# Redesigning a minibinder against a helix-turn-helix regulator, round by round

Target, a helix-turn-helix transcriptional regulator from Gemmiger: MTKELGQRIRAERTARKMTQEELAERADLHPTYIGQVERGEKSLTIASLEKIVEGLGISFSDLFENLQPPTKPASYAMKCYNIVNSYPEKTQKQFYDVLCAAEKLAK

Starting binder, a 71-residue minibinder: SLSEEEEEEFLRKFVRAYEEGRIPGFNLADVVAMYFFEFDDGVIVVAYDANGRVFYVELPKEDEEEAAASQ

Folding the sequences together gives this model.
């Protein structure tokens, strides 16, 4: 994950024909740090990532759209929330009661 | 380098943020993929919907910061 993000940053930087030194200057970061981040050798802070994307002239959305993300589908917890949340509050309580009964059976 | 347990914790934080209205325009029912990016000072949870839109939330790592951020 950190390595994938670093590879994306390097790709965006090289596509804009920037050196690591130029990106570091624009981002107000050290060039050594940029190199370490791109190689996945150093973890980022969110604050540093904000500086890097600003220096590249892109947004977080741009960066994330172009990532090769790991494959992880939405959890069943999230799917259950969505189903329940689509109903009025009284119906939501009925779903909760069913889940509690099902929990007892799953034991 | 998040564990599965840590990812589940941040998923709960993401759901809480959604319930609080912190992800404008996002409909959780449309999610087709979610990813977790670990940083030294927090986690960014990224969600992709069926229409190809991307949404994200910045979440703190520590329980104290989580409680403060949720208020």
């Amino acid at each position: 994950m950190t390595k994938e993000l670093g590879q994306r940053i390097r790709a965006e930087r090289t596509a804009r024909k920037m050196t690591q030194e130029e990106l570091a200057e624009r981002a107000d970061l050290h060039p050594t740090y940029i190199g370490q981040v791109e190689r996945g050798e150093k973890s980022l802070t969110i604050a540093s990532l904000e500086k890097i994307v600003e220096g590249l002239g892109i947004s977080f959305s741009d960066l994330f759209e172009n990532l090769q993300p790991p494959t992880k589908p939405a959890s069943y917890a999230m799917k259950c929330y969505n189903i329940v949340n689509s109903y009025p509050e009284k119906t939501q309580k009925q779903f909760y009661d069913v889940l509690c009964a099902a929990e007892k059976l799953a034991k | 380098s998040l564990s599965e347990e840590e990812e589940e914790e941040f998923l709960r934080k993401f759901v809480r943020a959604y319930e609080e209205g912190r992800i404008p325009g996002f409909n959780l029912a449309d999610v087709v993929a979610m990813y977790f990016f670990e940083f030294d000072d927090g986690v960014i949870v990224v969600a992709y919907d069926a229409n190809g839109r991307v949404f994200y939330v910045e979440l703190p790592k520590e329980d104290e910061e989580e409680a403060a951020a949720s208020q």

The structures and binding outcomes described here are all in silico predictions, judged by how a model scored the interface; nothing was measured.

## Round 1

The triple mutation Ala33Arg/Phe36Val/Ile44Val fell on the binder's first two strands. Ala33 only grazed target Lys72, Phe36 had no lasting target contact, and Ile44 packed against target Ile46 and Phe64. The combination was predicted to have no real effect on binding, so the starting design remained the working design. Val44 kept both of Ile44's contacts, while Arg33 and Val36 made none that lasted. Elsewhere, Asp40 lost its hydrogen bond to target Ser43 and Tyr56 its packing on Phe64. Valine is smaller than isoleucine but just as greasy, which probably let it stand in at position 44.

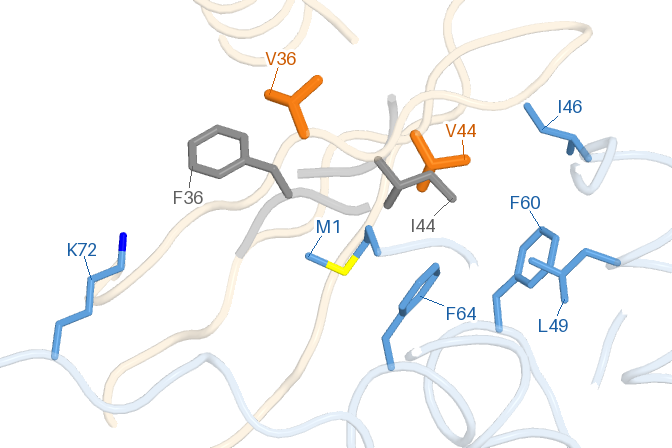
Close-up of Ile44Val and Phe36Val, with old side chains in gray, new ones in orange and target residues, including Ile46, Phe60 and Phe64, in blue. Only one of the repeated predictions is pictured each time, with dashes for its possible hydrogen bonds; the description keeps to bonds found in a majority of the models.

## Round 2

Val15Ile/Glu19Arg/Tyr35Ala/Gly42Ala came next. On helix 1, Val15 packed on target Tyr81, which Glu19 merely brushed. On strand 1, Tyr35 packed on target Pro69 and Pro70 and hydrogen-bonded to the backbone of Pro70. Gly42, on strand 2, lay at the edge of target Ile46. When the four were introduced into the working design, predicted binding was weakened, and none was kept. The model could not place this variant reliably, so its contacts are unknown. Alanine is too small and nonpolar to replace what Tyr35 did, a likely part of the loss, though the other three changes can't be excluded.

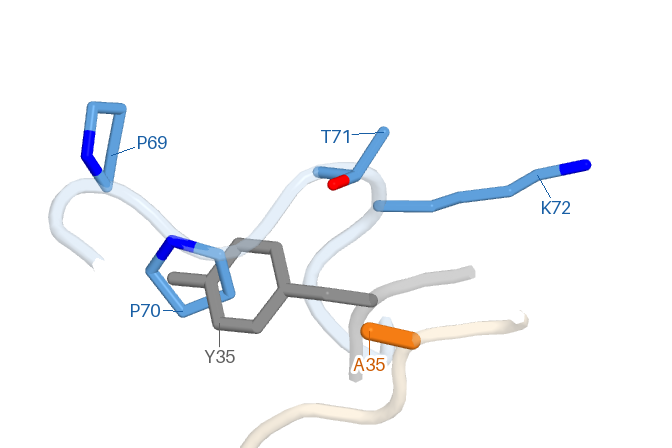
Close-up of Tyr35Ala beside target Pro69, Pro70, Thr71 and Lys72.

## Round 3

Ala33Gln/Phe36His/Glu38Leu/Gly52Glu changed three positions on strand 1 and one on strand 3. Ala33 grazed target Lys72, Glu38 grazed target Met1 and Thr2, and Phe36 and Gly52 had no steady target contact. Relative to the working design, the set was predicted to weaken the association with the target severely, and it was dropped. No trustworthy pose emerged. Since none of the original residues did much at the interface, their contacts don't explain so large a fall.

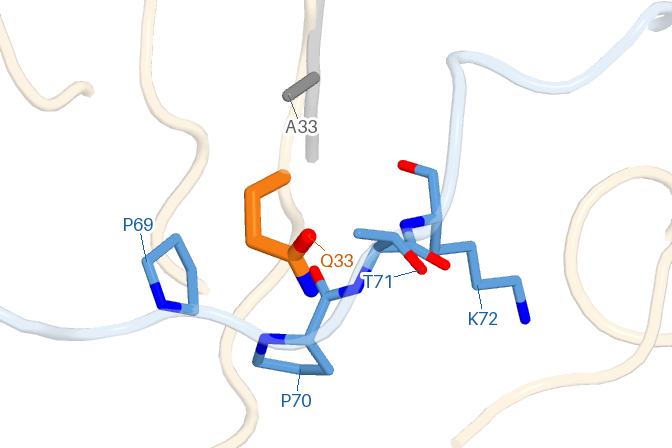
Close-up of Ala33Gln, with the variant laid onto the earlier design's pose, near target Pro69, Pro70, Thr71 and Lys72.

## Round 4

Phe36Tyr/Phe37Met/Phe39His replaced three aromatic residues on strand 1. Phe36 made no steady target contact, but Phe37 packed on target Met1 and Phe64, and Phe39 sat among target Leu5, Leu44, Thr45, Ile46 and Leu49. The predicted consequence was much weaker binding, and the working design stood. The variant's position on the target was too uncertain to read. Histidine is more polar than phenylalanine and probably suits that greasy pocket poorly, but the three mutations were not separated.

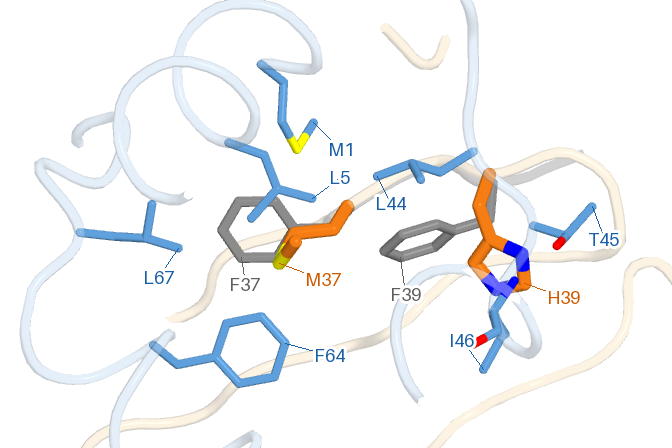
Close-up of Phe37Met and Phe39His, with the variant laid onto the earlier design's pose, near target Met1, Leu5, Leu44, Ile46 and Phe64.

## Round 5

Leu11Asp/Leu28Met/Phe39Asn returned to position 39 and added two leucines. Leu11, on helix 1, packed on target Met78. Leu28, in the following loop, packed on target Met78 and Tyr81, and its backbone hydrogen-bonded to Asn82. Phe39 filled the same greasy pocket as before. With these mutations in place, the binder's predicted affinity slipped badly, and they were discarded. Again no dependable pose was available. Polar asparagine in the pocket and charged aspartate facing a methionine are both plausible culprits.

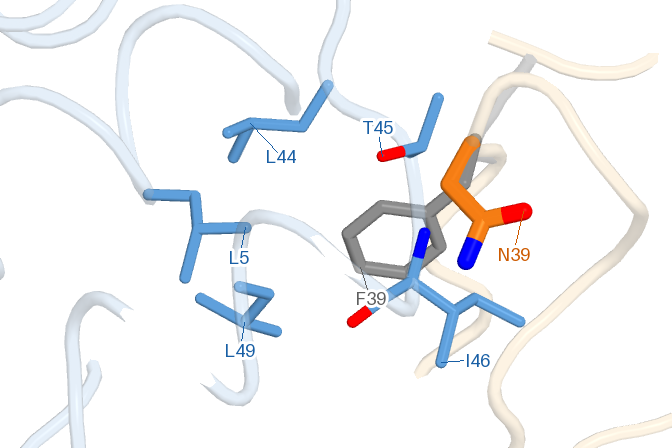
Close-up of Phe39Asn, with the variant laid onto the earlier design's pose, near target Leu5, Leu44, Thr45, Ile46 and Leu49.

## Round 6

Glu7Arg/Val15Gln/Tyr48Phe touched helix 1 twice and strand 2 once. Glu7 formed a salt bridge with target Lys72, Val15 packed on target Tyr81, and Tyr48 hydrogen-bonded to the backbone of target Phe64. The trio appeared, by prediction, to have no effect on binding, and the working design was unchanged. Arg7 and Gln15 found no steady partner, while Phe48 packed on target Phe64 and Leu67. The binder also shifted: Leu11 and Leu28 lost target Met78, and Leu28 lost Tyr81 too, while Ala33 gained Pro69, Tyr35 gained Leu67 and Phe37 gained Leu5. The new greasy contacts may have offset the lost ones.

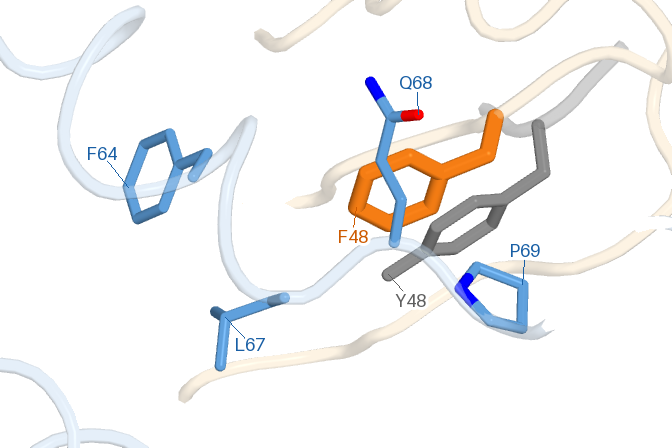
Close-up of Tyr48Phe, with the old binder laid onto the new pose, near target Phe64, Leu67, Gln68 and Pro69.

## Round 7

Ala29Ser/Val46Phe paired a loop residue with one on strand 2. Ala29 just touched target Asn82, and Val46 packed on target Phe64. When the pair was introduced into the working design, predicted binding was weakened, so neither was retained. The resulting pose was not clear enough to interpret. Phenylalanine is much bulkier than valine and may not have fitted against Phe64, but Ala29Ser could also have contributed.

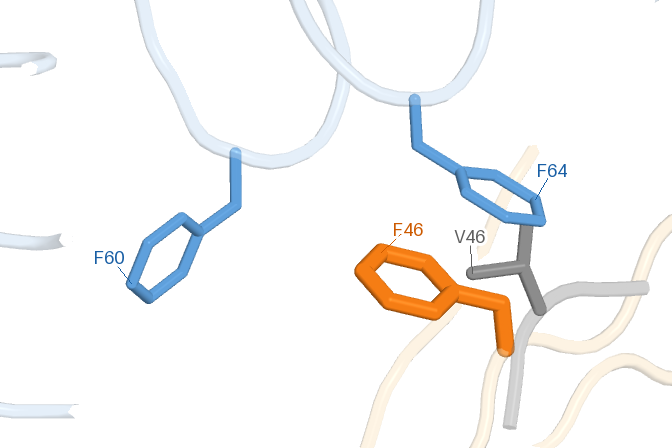
Close-up of Val46Phe near target Phe60 and Phe64.

## Round 8

Phe37Tyr/Phe39Leu/Val46Ile/Glu58Gln spanned all three strands. Phe37 packed on target Met1 and Phe64, Phe39 occupied its pocket around target Leu5 and Ile46, and Val46 packed on target Phe64. Glu58 sat close to target Glu50, an unfavorable pairing of like charges. Relative to the working design, these mutations were predicted to weaken the association with the target, and they were rejected. The model settled on no clear arrangement. Leucine is greasy but lacks phenylalanine's ring, so Phe39Leu may have cost packing; any relief from removing Glu58's charge was not enough to show.

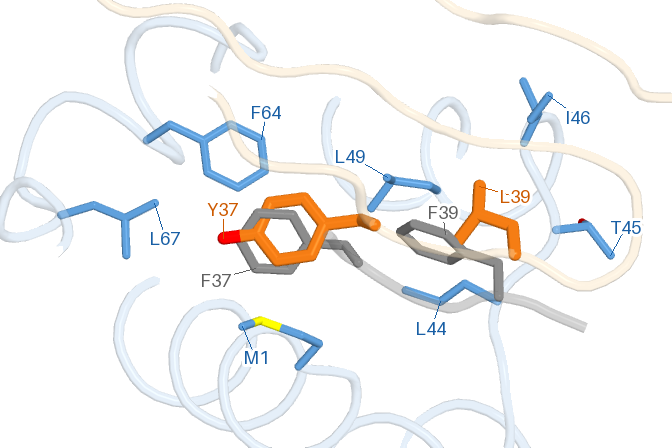
Close-up of Phe39Leu and Phe37Tyr near target Met1, Leu44, Ile46, Leu49 and Phe64.

## Round 9

Asp41Glu/Tyr56Phe made two conservative-looking swaps. Asp41, in the loop between strands 1 and 2, packed on target Thr45 and Ile46 and hydrogen-bonded to the backbone of Ile46. Tyr56, on strand 3, packed on target Phe60 and Phe64. The predicted consequence was a large loss of binding, and both were left behind. The variant's contacts could not be resolved. Glutamate carries the same charge on a longer side chain, so length may matter at position 41, although Tyr56Phe was never tested apart from it.

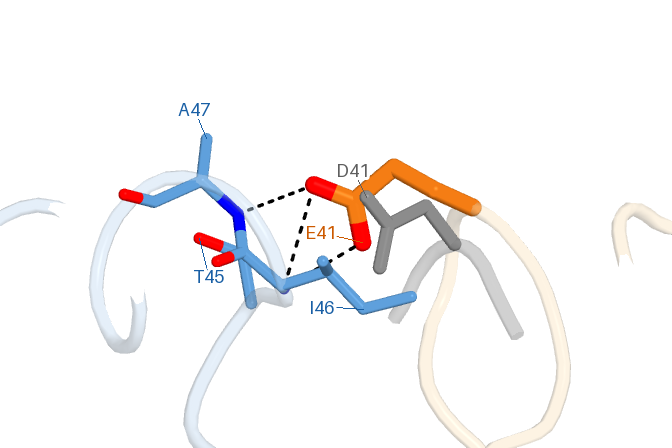
Close-up of Asp41Glu near target Thr45, Ile46 and Ala47.

## Round 10

Leu11Phe/Val32Phe/Tyr35Trp/Ile44Trp enlarged four side chains. Leu11 packed on target Met78, Val32 skimmed target Pro73, Tyr35 packed on target Pro69 and Pro70 and hydrogen-bonded to the backbone of Pro70, and Ile44 packed on target Ile46 and Phe64. With all four made, the binder's predicted affinity slipped, and the working design was kept. No firm pose came out. Crowding is a reasonable guess, but the responsible position can't be singled out.

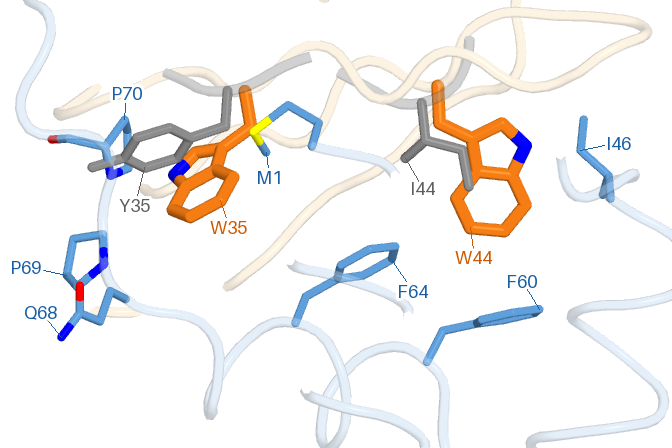
Close-up of Tyr35Trp and Ile44Trp near target Ile46, Phe64, Pro69 and Pro70.

## Round 11

Glu19Arg/Asp40Glu/Ala50Glu altered charge at three sites. Glu19, on helix 1, brushed target Tyr81. Asp40, in a loop, hydrogen-bonded to target Ser43 and, backbone to backbone, to Leu44. Ala50, in another loop, had no steady contact. Together they appeared to improve predicted binding greatly, and all three were carried into the working design. Arg19 hydrogen-bonded to target Ser86 and Tyr87, Glu40 packed on target Ser43 and Thr45 while keeping the backbone bond, and Glu50 packed on target Pro73 and formed a salt bridge with Lys79. The binder shifted as well, giving Asp30 its own salt bridge with Lys79. New pairings of opposite charge probably helped, but the three mutations' shares are unknown.

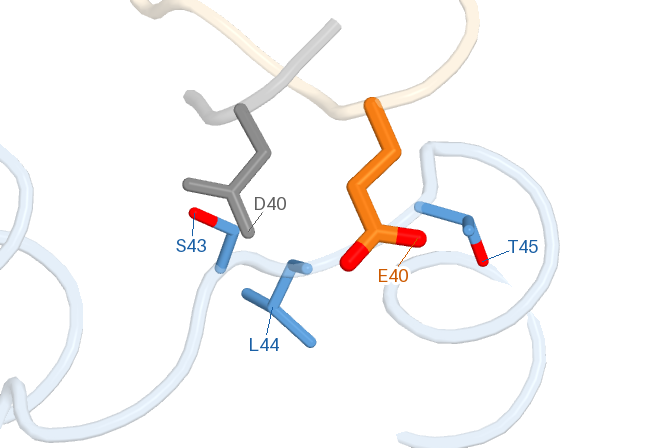
Close-up of Asp40Glu near target Ser43, Leu44 and Thr45.

## Round 12

Leu28Val/Glu58His followed. In the shifted pose, Leu28 packed on target Ser86, while Glu58, on strand 3, still lay near target Glu50. When both were introduced into the working design, predicted binding was severely weakened, and neither was adopted. The model offered no pose worth reading. Removing a like charge would be expected to help, if anything, so the known contacts don't explain this result.

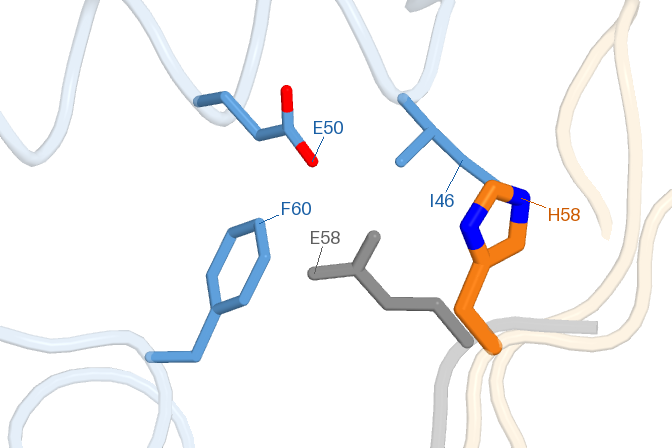
Close-up of Glu58His near target Ile46, Glu50 and Phe60.

## Round 13

Leu11Lys/Tyr48Trp paired helix 1 with strand 2. Leu11 now only grazed target Asn85. Tyr48 hydrogen-bonded to the backbone of target Phe64 and packed on Phe64, Gln68 and Pro69. Relative to the working design, the pair was predicted to strengthen the association with the target, and both joined it. Lys11 still only grazed Asn85. Trp48 kept the hydrogen bond and packed on target Leu67, Gln68 and Pro69, though Tyr35 lost its packing on Pro69. Tryptophan's larger aromatic surface is the likelier source of the gain, but the two were not tested singly.

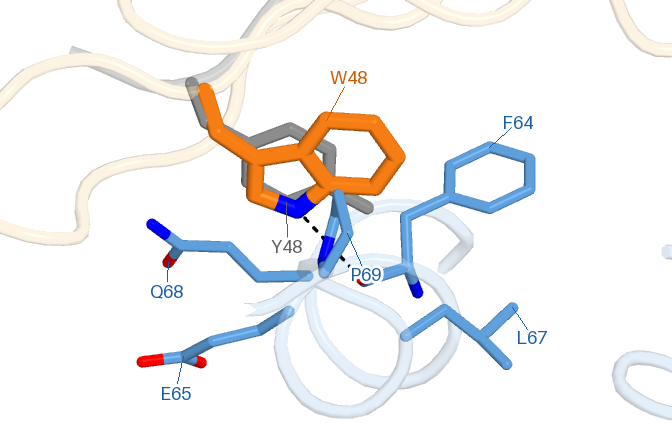
Close-up of Tyr48Trp near target Phe64, Glu65, Leu67, Gln68 and Pro69.

## Round 14

Ala29Asp/Tyr35Met/Trp48Ser/Glu50Tyr revisited two recently changed positions. Ala29 packed on target Ile83, with a backbone hydrogen bond to Asn82, and Tyr35 packed on target Met1. Trp48 held target Phe64, Leu67, Gln68 and Pro69, and Glu50 paired with target Lys79 and hydrogen-bonded to the backbone of Ala74. The predicted consequence was far weaker binding, and the working design was left alone. Ser48 and Met35 each packed only on target Gln68, and Asp29 and Tyr50 barely reached Asn82. Asp30 also lost its salt bridge with Lys79. Serine is too small to cover tryptophan's ground, and tyrosine has no charge to offer Lys79, so both probably hurt.

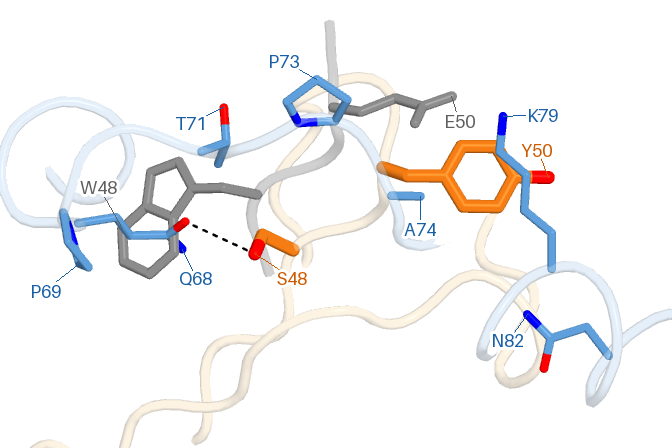
Close-up of Trp48Ser and Glu50Tyr near target Gln68, Pro69, Pro73, Ala74 and Lys79.

## Round 15

Leu28Asn/Glu40Asp concerned two loops. Leu28 packed on target Ser86; Glu40 packed on target Ser43 and Thr45 and shared a backbone-to-backbone hydrogen bond with Leu44. With both made, the binder's predicted affinity was preserved, and the working design did not change. Asn28 hydrogen-bonded to the backbone of target Asn82, and Asp40 traded packing for a hydrogen bond to Ser43 while retaining the bond to Leu44. Each polar replacement found a partner of its own, which may be why little was lost.

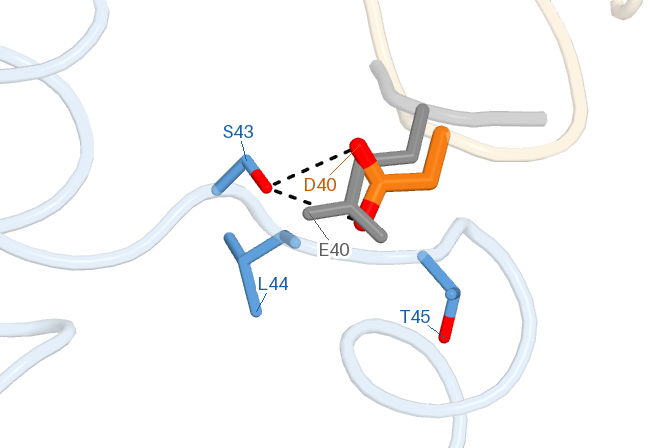
Close-up of Glu40Asp near target Ser43, Leu44 and Thr45.

## Round 16

Phe10Tyr/Val15Ile/Leu28Val/Glu62Ser mixed interface and outlying positions. Val15 and Leu28 both packed on target Ser86, whereas Phe10, on helix 1, and Glu62, in a loop, had no steady target contact. The four appeared to improve predicted binding, and all entered the working design. Ile15 and Val28 still packed on Ser86, and Tyr10 and Ser62 still touched nothing on the target for long. With contacts so little altered, they don't account for the gain.

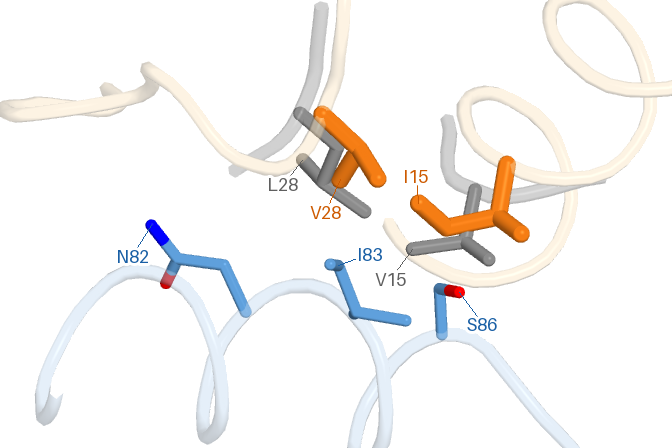
Close-up of Leu28Val and Val15Ile near target Asn82, Ile83 and Ser86.

## Round 17

Ala29Glu/Val32Ile/Glu40Gln/Ile44Val were tried next. Ala29 packed on target Lys79 and Ile83, with its backbone bonded to Asn82; Val32 packed on target Thr71, Pro73 and Ala74; Glu40 held target Ser43, Leu44 and Thr45; and Ile44 packed on target Ile46, Phe60 and Phe64. When they were introduced into the working design, predicted binding was severely weakened, and none was taken up. Glu29 lost its packing on Lys79, Ile32 lost Pro73 and Val44 lost Phe60, while Gln40 kept all of Glu40's contacts. These losses look too small to explain the whole drop.

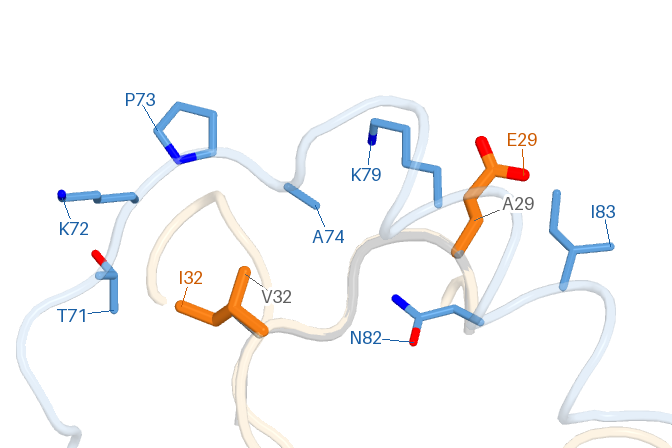
Close-up of Val32Ile and Ala29Glu near target Thr71, Pro73, Ala74, Lys79 and Ile83.

## The final design

The best design overall was the one from round 16, predicted to bind far better than the start. It carries Phe10Tyr, Leu11Lys, Val15Ile, Glu19Arg, Leu28Val, Asp40Glu, Tyr48Trp, Ala50Glu and Glu62Ser.

Final binder: SLSEEEEEEYKRKFIRAYREGRIPGFNVADVVAMYFFEFEDGVIVVAWDENGRVFYVELPKSDEEEAAASQ

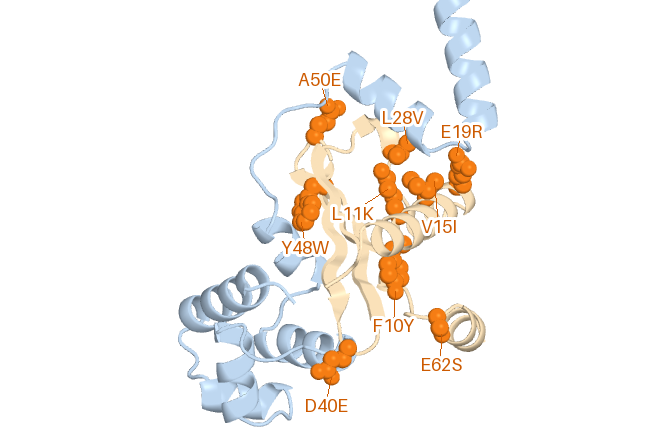
The whole final complex, with the target in pale blue, the binder in pale orange and the side chains that differ from the start as orange spheres.

## What this target wants from a binder

The predictions favor a greasy, largely aromatic strand surface. Phe39 belongs in the pocket formed by target Leu5, Leu44, Thr45, Ile46 and Leu49; histidine, asparagine and leucine there all came in losing combinations. Phe37, Ile44, Val46 and Tyr56 extend this surface over target Phe64, and no set that changed them improved predicted binding. Valine was tolerated at 44 in one set but not in another.

At position 48, the predictions favor a broad aromatic side chain: tryptophan arrived with a gain, phenylalanine with no change, and serine with a large loss. At 50, an acid suits target Lys79 and the backbone of Ala74. At 19, arginine reaches target Ser86 and Tyr87, but it appeared in both a losing and a winning set, so its value may depend on its companions.

The loop at 40 and 41 grips target residues 43 to 46. Position 40 seems to accept either acid, while Asp41 is best left alone, since even glutamate came with a large loss. Small Ala29 also looks worth keeping, because serine, aspartate and glutamate all came in losing sets. At 28, valine appeared in both a losing and a winning set, so it can't be judged alone.

What to avoid, then, is polarity in the greasy pocket, shrinking the side chain at 48, and giving up the acid at 50. Easing the like-charge contact between binder Glu58 and target Glu50 sounds sensible, but neither set that tried it was predicted to help. Most mutations were tested in groups, so these remain leads rather than rules.